Researcher: The target is a GUN4-like domain-containing protein from the green algae (Chlorophyta), possibly just one domain of it, and the binder is a 64-residue minibinder.

The target sequence is: MESEAGMDYSTLKGLLAGGEFQAADDETRDLLIRLAGPEAVKRKWVYFTEVKFIPAADLQTMDALWRAASGGKFGYSVQKELWVQNRRYWEKFFKAIDWVQGEHNIYRKWPAGFTYSLKAAKGHLPLTNALRGTQLFKAIMEHPAFEKSKADARPDWLK

The starting binder is: MKFYILVIYFPSGDVRLEPFEGDSPDEAEKFGKESGYPYEIYEFDTMEANIAKNDELFEKYYPN

Modelled complex:
């Protein structure tokens, strides 16, 4: 498990190997906050402009662990692929990964409204706090860690 | 450089928060108008004030 930031991913790996997806999601959130730096740790969430400073190797390690534990169902790269397949349209993407519900596409209530098992929709995990806006998730999806995705070959009209 | 929070209001009582940074509120206004729902935009001189407001709004609408 590679880390430019000197993080230990053994807890995340163990939780995923045991099928403990809710705890693995919580660990992923904590790792992301710690990777974003001391101000994110103090506030207990990541401000979207902090994502660009997270090393690509660390994001790729977390993604690979989620993919390996889920047979390719979960992970940031899986979410990126689905986001681009849905033309980067947030409403369609959030419906596809089952993060929203109802007539107005309201975000599911965290934590109990989400599904922490392989029965969940493709791309459902790991969770990102979209209640604070799509800009955080956009910053993760557009991080250099995921540039080699087939999904980056998007039509010009999306830009 | 200014800091913005767009708040979109849904009939359910839920909100969507969208932070922006820039020299004008234009990006936030475009996002708000495109949503098709009522919205407000807050403007701050510092990132710290913007973050504090984000936390205030988040705790107001999602107090868990």
């Amino acid at each position: 498990m590679e880390s430019e930031a000197g993080m230990d991913y053994s807890t995340l790996k163990g939780l995923l190997a045991g099928g403990e997806f809710q705890a693995a999601d919580d660990e992923t959130r904590d790792l992301l906050i710690r990777l974003a730096g001391p101000e994110a740790v103090k506030r207990k969430w990541v401000y979207f402009t902090e994502v660009k400073f997270i090393p690509a190797a660390d994001l790729q390690t977390m993604d690979a662990l989620w993919r390996a534990a889920s047979g390719g169902k979960f992970g940031y790269s899986v979410q990126k692929e689905l986001w681009v397949q849905n033309r980067r349209y947030w409403e369609k993407f959030f419906k596809a990964i089952d993060w929203v519900q109802g007539e107005h596409n309201i975000y599911r209530k965290w934590p109990a409204g989400f599904t922490y098992s392989l029965k969940a929709a493709k791309g459902h995990l790991p969770l990102t706090n979209a209640l604070r806006g799509t800009q955080l998730f956009k910053a993760i999806m557009e991080h250099p860690a995921f540039e080699k995705s087939k999904a980056d070959a998007r039509p010009d009209w999306l830009k | 450089m200014k800091f913005y929070i767009l708040v979109i209001y849904f009939p359910s009582g839920d909100v969507r928060l969208e932070p922006f940074e820039g020299d004008s509120p234009d990006e936030a206004e475009k996002f708000g108008k495109e949503s098709g729902y009522p919205y407000e935009i807050y403007e701050f001189d510092t990132m710290e004030a913007n973050i504090a407001k984000n936390d205030e709004l988040f705790e107001k609408y999602y107090p868990n």

What site does the binder occupy?

Modeller: The structures and binding effects discussed here are inferred by computation, not measured. The site combines helices and loops, with an aromatic patch at target W45, Y47 and F48, a stretch from L131 to Q135, and a loop carrying H104 to Y107. The binder's second strand reaches all three and forms a backbone hydrogen bond with target G133. Its second helix lies against target W45, Y47, L131 and R132, while binder F10, P11 and Y37 meet the loop.

Researcher: Each variant is made from the best design so far and compared with it. What does E27H, in the binder's first helix, do to the starting design?

Modeller: It ranks about the same, so the starting design stays. The glutamate only grazes target Q135, and the histidine has no lasting contact. Binder R16 gains a hydrogen bond to the backbone of target N105, with no evident benefit. Position 27 seems peripheral.

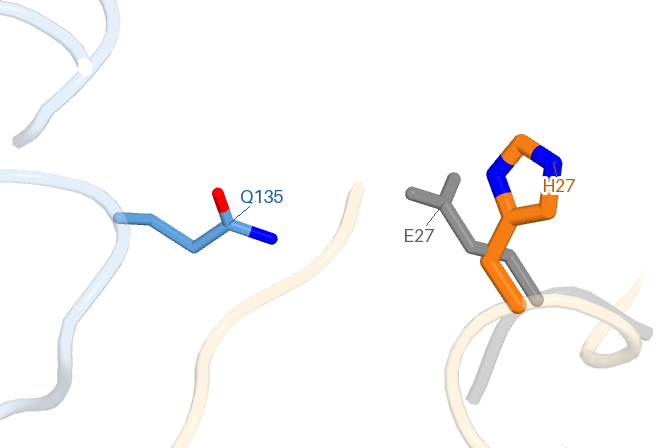
E27H is shown with target Q135, with the old side chain in gray, the new one in orange and the target in blue. Dashes in these pictures mark polar contacts in a single prediction; the description keeps to bonds found in a majority of the models.

Researcher: What about P19L, in the second strand?

Modeller: It is predicted to boost binding and is carried forward. Proline rests against target F48 and Q135, whereas leucine reaches across W45, Y47 and F48. The longer hydrophobic side chain probably covers this aromatic patch more fully. Nearby, binder N54 settles against target R132, while binder D55 stops packing against W45.

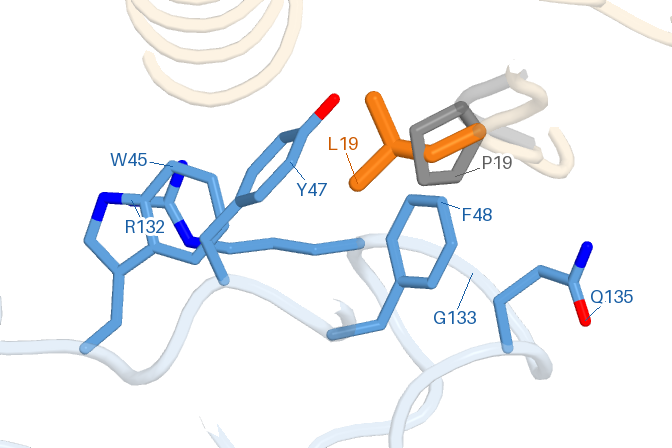
P19L is shown with target W45, Y47, F48 and Q135.

Researcher: How does R16Y fare on the same strand?

Modeller: It ranks far lower and is dropped. Arginine only brushes target V100 and N105, and tyrosine does find a partner in Y107. However, binder L17 and N54 lose their packing against target R132, and binder N50 loses its hydrogen bond to target Y47. Accommodating the ring may disturb the fit elsewhere.

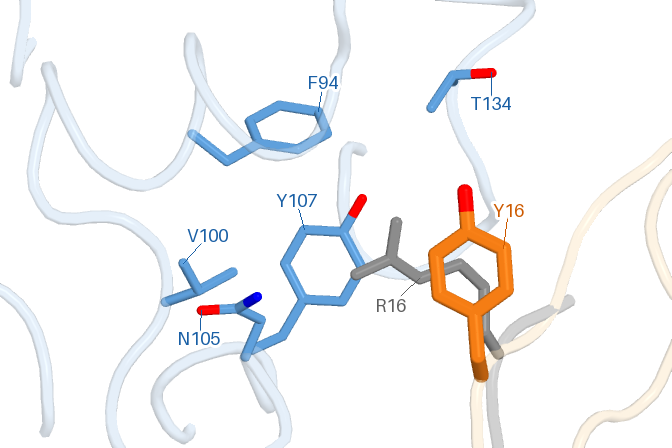
R16Y appears with target V100, N105 and Y107.

Researcher: And F10Y in the first strand, together with N54K in the second helix?

Modeller: The pair is expected to hurt badly, so neither is kept. Either ring at position 10 lies against target I106. Lysine at 54 retains asparagine's packing with target W45 and R132, but hydrogen-bonds to the backbone of R132 and brings a positive charge close to that arginine. Binder L17 also loses contact with R132. Repulsion is plausible, although the mutations are not tested separately.

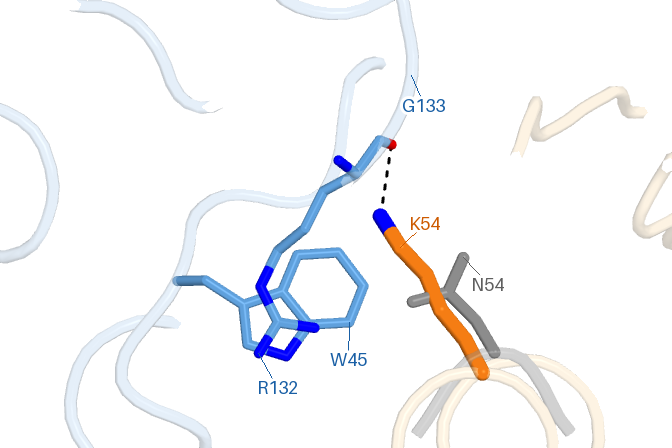
N54K is drawn with target W45, R132 and G133.

Researcher: What happens with F20H in the second strand and N50D in the second helix?

Modeller: Predicted binding is greatly diminished, and both are discarded. Position 20 skims target F48 and Q135 before and after, and aspartate at 50 keeps the hydrogen bond to target Y47. Binder E21 loses its own bond to Y47, while binder D55 regains packing against target W45. These modest shifts do not readily explain so large a drop.

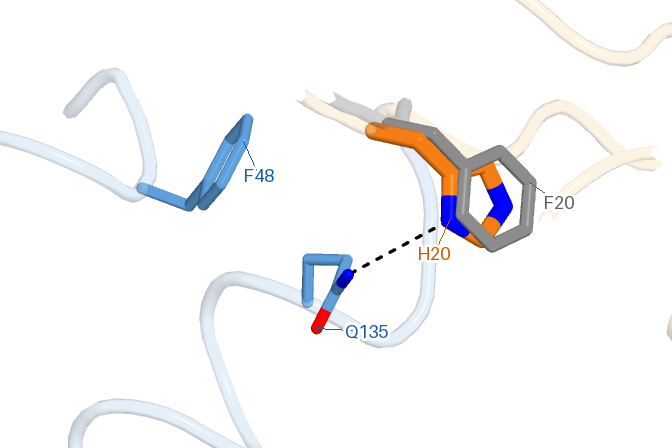
F20H is shown beside target F48 and Q135.

Researcher: What about E21H in the second strand with I51L in the second helix?

Modeller: This variant ranks lower and is set aside. Histidine preserves glutamate's hydrogen bond to target Y47 and its packing with Y47 and F48. Leucine, like isoleucine, meets target R43, W45 and Y47. The losses fall on neighbours: binder N50 no longer bonds to Y47, and binder N54 no longer packs against target R132. Either new shape could be responsible.

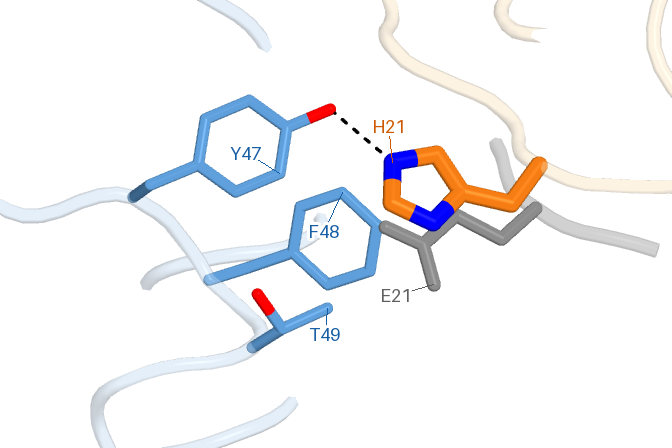
E21H appears with target Y47, F48 and T49.

Researcher: How about F58G, further along the second helix?

Modeller: It is expected to hurt a great deal, so F58 stays. The phenylalanine ring lies against target L131 and R132, and glycine has no side chain to replace it. Losing that nonpolar cover is the likely cause, and glycine's flexibility may also weaken the helix.

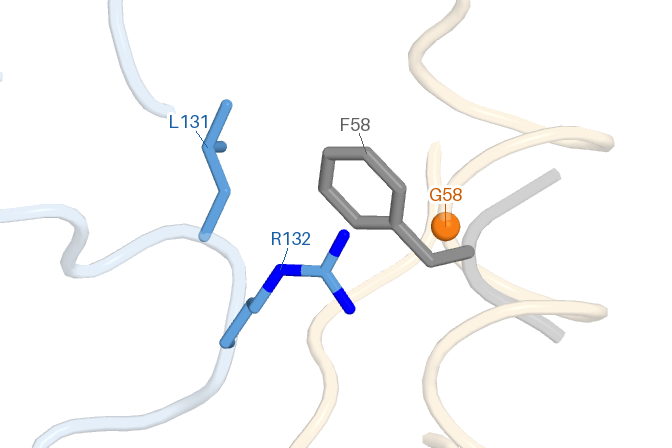
F58G is drawn with target L131 and R132.

Researcher: What comes of E21Q in the second strand plus Y62F in the loop at the binder's tail?

Modeller: Together they are expected to help, and both join P19L in the best design so far. Glutamine removes a negative charge and gives up glutamate's contacts with target Y47, lying against F48 and T49. Phenylalanine keeps tyrosine's contact with target L131 without the hydroxyl, which may suit that nonpolar partner. Binder N64 also gains a hydrogen bond to the backbone of target W110. Neither mutation can be credited alone.

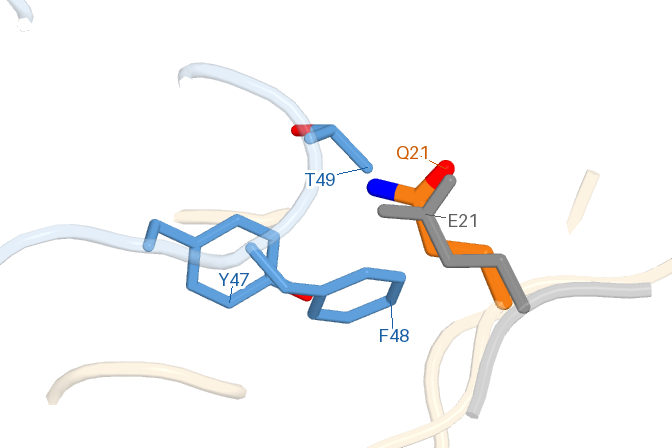
E21Q is shown with target Y47, F48 and T49.

Researcher: And D55Y in the second helix, combined with N64Y at the end of the chain?

Modeller: That combination ranks far lower and is not retained. Aspartate at 55 makes a hydrogen bond to target W45 and a salt bridge with R132, whereas the uncharged tyrosine merely grazes R132. At 64, tyrosine loses the bond to target W110 and most of the contact with K109. Binder L17 and N54 lose contacts too, though binder F31 gains one with target W90. The lost polar pairings probably matter, but either mutation could dominate.

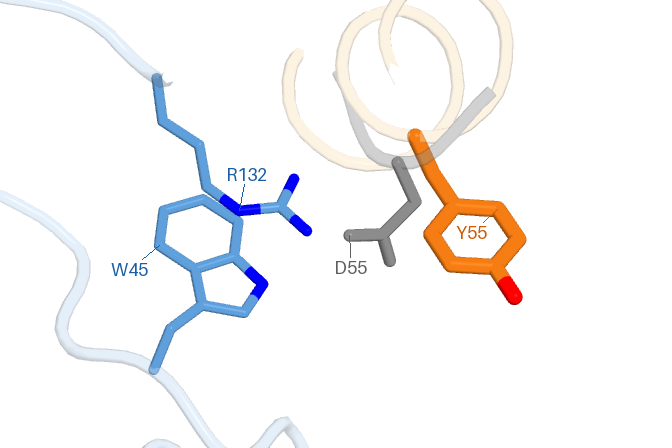
D55Y appears beside target W45 and R132.

Researcher: What does E18I do in the second strand?

Modeller: It is predicted to diminish binding sharply, so glutamate remains. Binder E18 fits against target G133 and T134 and hydrogen-bonds to both the backbone and side chain of T134. Isoleucine's side chain can make neither bond and hardly reaches the target. The backbone bond between binder L17 and target G133 also disappears, as does the contact of binder L19 with target W45. Despite some new contacts elsewhere, this suggests that glutamate holds the strand in place.

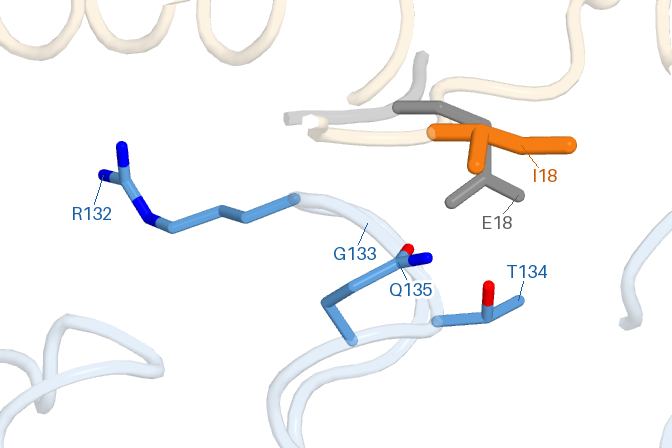
E18I is drawn with target G133, T134 and Q135.

Researcher: How does N64M, at the tip of the tail, compare?

Modeller: Little change is predicted, and it is not adopted. Asparagine touches target K109 and bonds to the backbone of W110, while methionine simply rests against W110. One interaction may compensate for the other, or the chain end may contribute little.

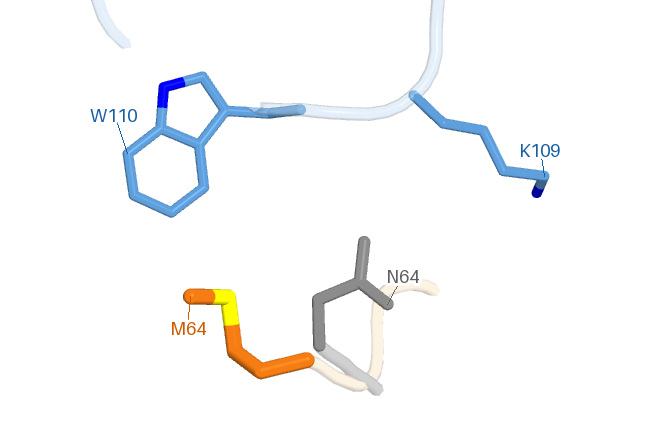
N64M is shown with target K109 and W110.

Researcher: What about N54H in the second helix?

Modeller: It ranks higher and becomes part of the best design so far. Histidine keeps the packing with target W45 and R132 and a hydrogen bond to R132, although asparagine's bond to that residue's backbone goes. A flat, mostly neutral ring may fit well beside tryptophan and arginine. Binder R16, F20 and F31 also gain contacts with target Y107, Q135 and W90, respectively, while binder L17 loses its contact with R132.

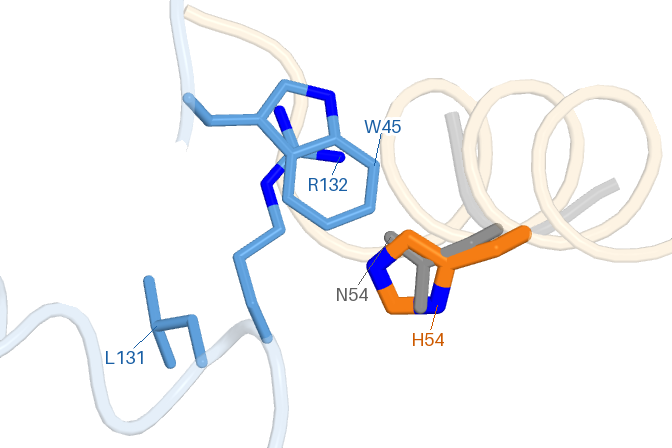
N54H appears with target W45, L131 and R132.

Researcher: And L17F in the second strand, with Y37F in a loop?

Modeller: They are expected to hurt, and neither is carried forward. Phenylalanine at 17 keeps the backbone bond to target G133 and adds packing against R132. At 37, the ring still meets target H104, but the hydrogen bond goes with the hydroxyl. Binder P11 also loses touch with H104, and binder F31 with target W90. The missing hydroxyl is a reasonable suspect, though this variant does not isolate it.

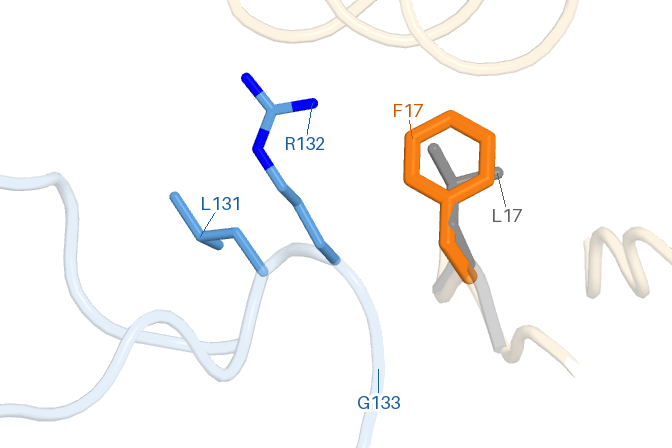
L17F is drawn with target L131, R132 and G133.

Researcher: What is predicted for E34K in the first helix?

Modeller: The ranking hardly moves, so E34 stays. Glutamate has no persistent target contact, and lysine only brushes target Y89. This position is probably too far out for a charge reversal to matter.

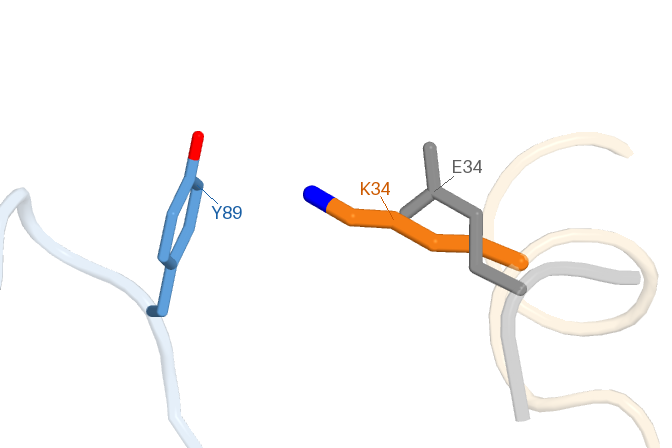
E34K is shown with target Y89.

Researcher: How about I5N in the first strand and N50H in the second helix?

Modeller: This pair is predicted to boost binding, and both are kept. Position 5 has no stable target contact with either side chain. Histidine at 50 preserves asparagine's hydrogen bond to target Y47 and adds packing against its ring. Binder Q21 also settles against Y47, while binder D55 loses its bond to target W45. Fuller coverage of Y47 could explain the gain, but an indirect effect of I5N cannot be excluded.

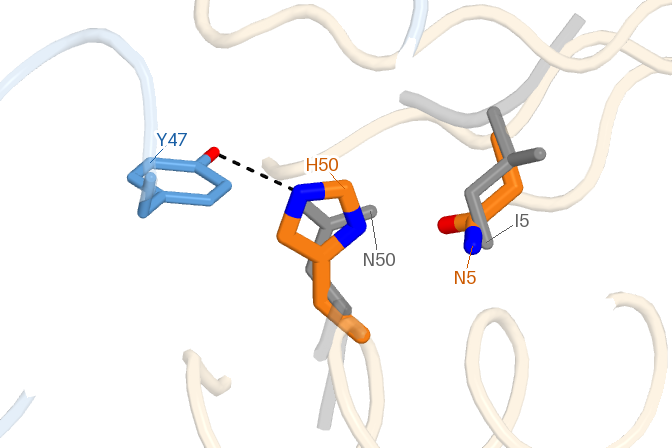
N50H and I5N are shown with target Y47.

Researcher: What about S12F, in the loop between the first two strands, with F58L in the second helix?

Modeller: The variant ranks about level, leaving the best design so far unchanged. Serine grazes target I106, and phenylalanine there finds no steady partner. Leucine at 58 holds on to target L131 but not R132. Binder H54 and F31 lose packing with target R132 and W90, while binder E27 gains a hydrogen bond to target Q135. Compared with glycine earlier, leucine may retain enough hydrophobic bulk.

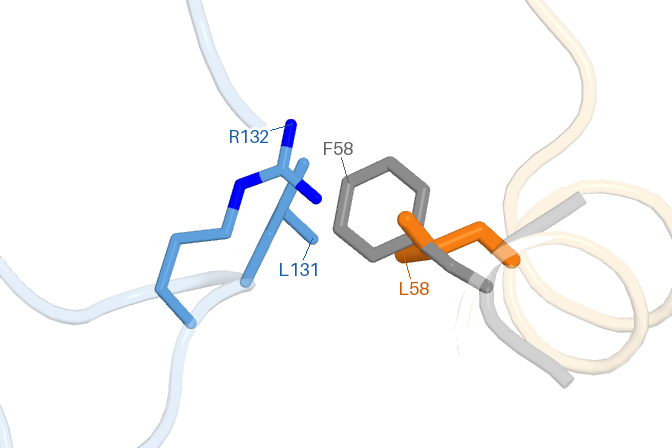
F58L appears with target L131 and R132.

Researcher: How does E18R fare in the second strand?

Modeller: It ranks much lower and is rejected. Arginine still hydrogen-bonds to target T134, but loses glutamate's bond to the T134 backbone and its packing with G133 and T134. Binder F20 and F31 also lose their contacts, although binder D55 recovers its bond to target W45. Taken with E18I, this suggests that the site favors glutamate's size and hydrogen-bond-accepting carboxylate over mere polarity.

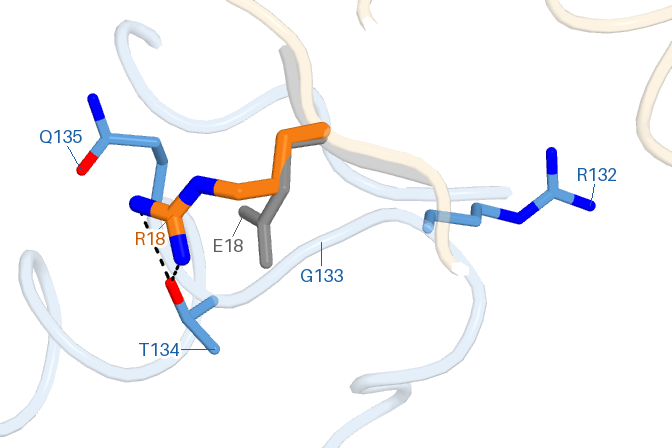
E18R is drawn with target G133, T134 and Q135.

Researcher: And Q21N on that strand?

Modeller: It is expected neither to help nor to hurt appreciably, so glutamine stays. In the best design so far, binder Q21 hydrogen-bonds to target Y47 and lies against Y47 and F48. The shorter asparagine keeps only F48, suggesting that reaching Y47 from here is optional.

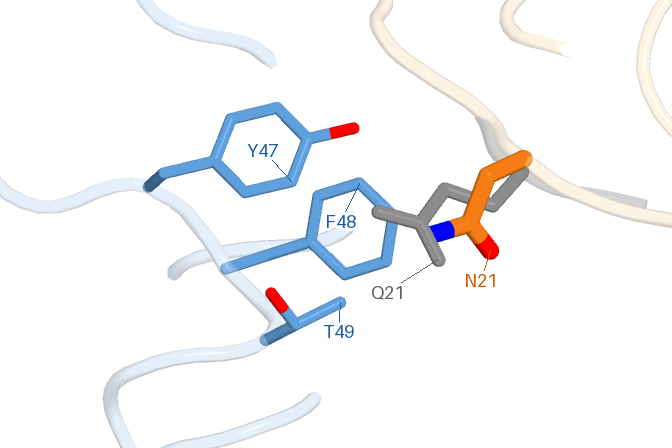
Q21N is shown with target Y47, F48 and T49.

Researcher: Which design is best overall?

Modeller: The one carrying I5N, P19L, E21Q, N50H, N54H and Y62F. It ranks far higher than the start, and its interface is predicted with confidence.

Its sequence is: MKFYNLVIYFPSGDVRLELFQGDSPDEAEKFGKESGYPYEIYEFDTMEAHIAKHDELFEKYFPN

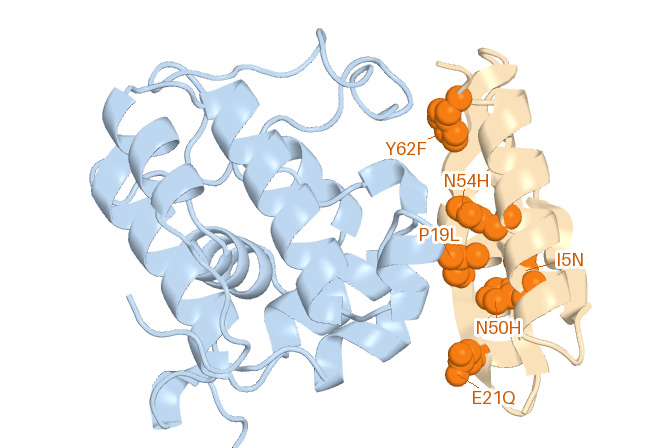
The whole final complex is shown with the target in pale blue, the binder in pale orange and the side chains that differ from the start as orange spheres.

Researcher: What does this target want from a binder?

Modeller: The predictions favor a strand anchored by glutamate at binder position 18, bonded to target T134, with leucine at 19 covering target W45, Y47 and F48. On the second helix, they favor histidine at 54 against target W45 and R132, and a sizeable hydrophobic side chain at 58 against target L131. Single mutations support each of these.

Paired mutations give less certain support for histidine at binder position 50 beside target Y47, a neutral amide at 21 beside F48, phenylalanine at 62 beside L131, and tyrosine at 37 bonded to H104. Binder M47 and I51 also help cover the aromatic patch, while positions 27 and 34 appear to matter little.

The predictions disfavor isoleucine or arginine at 18, glycine at 58 and tyrosine at 16. Lysine at 54, aspartate at 50 and tyrosine at 55 also warrant caution, though each appears only alongside another mutation. An added local contact is not enough by itself, since variants that gain one while losing others across the interface can rank lower.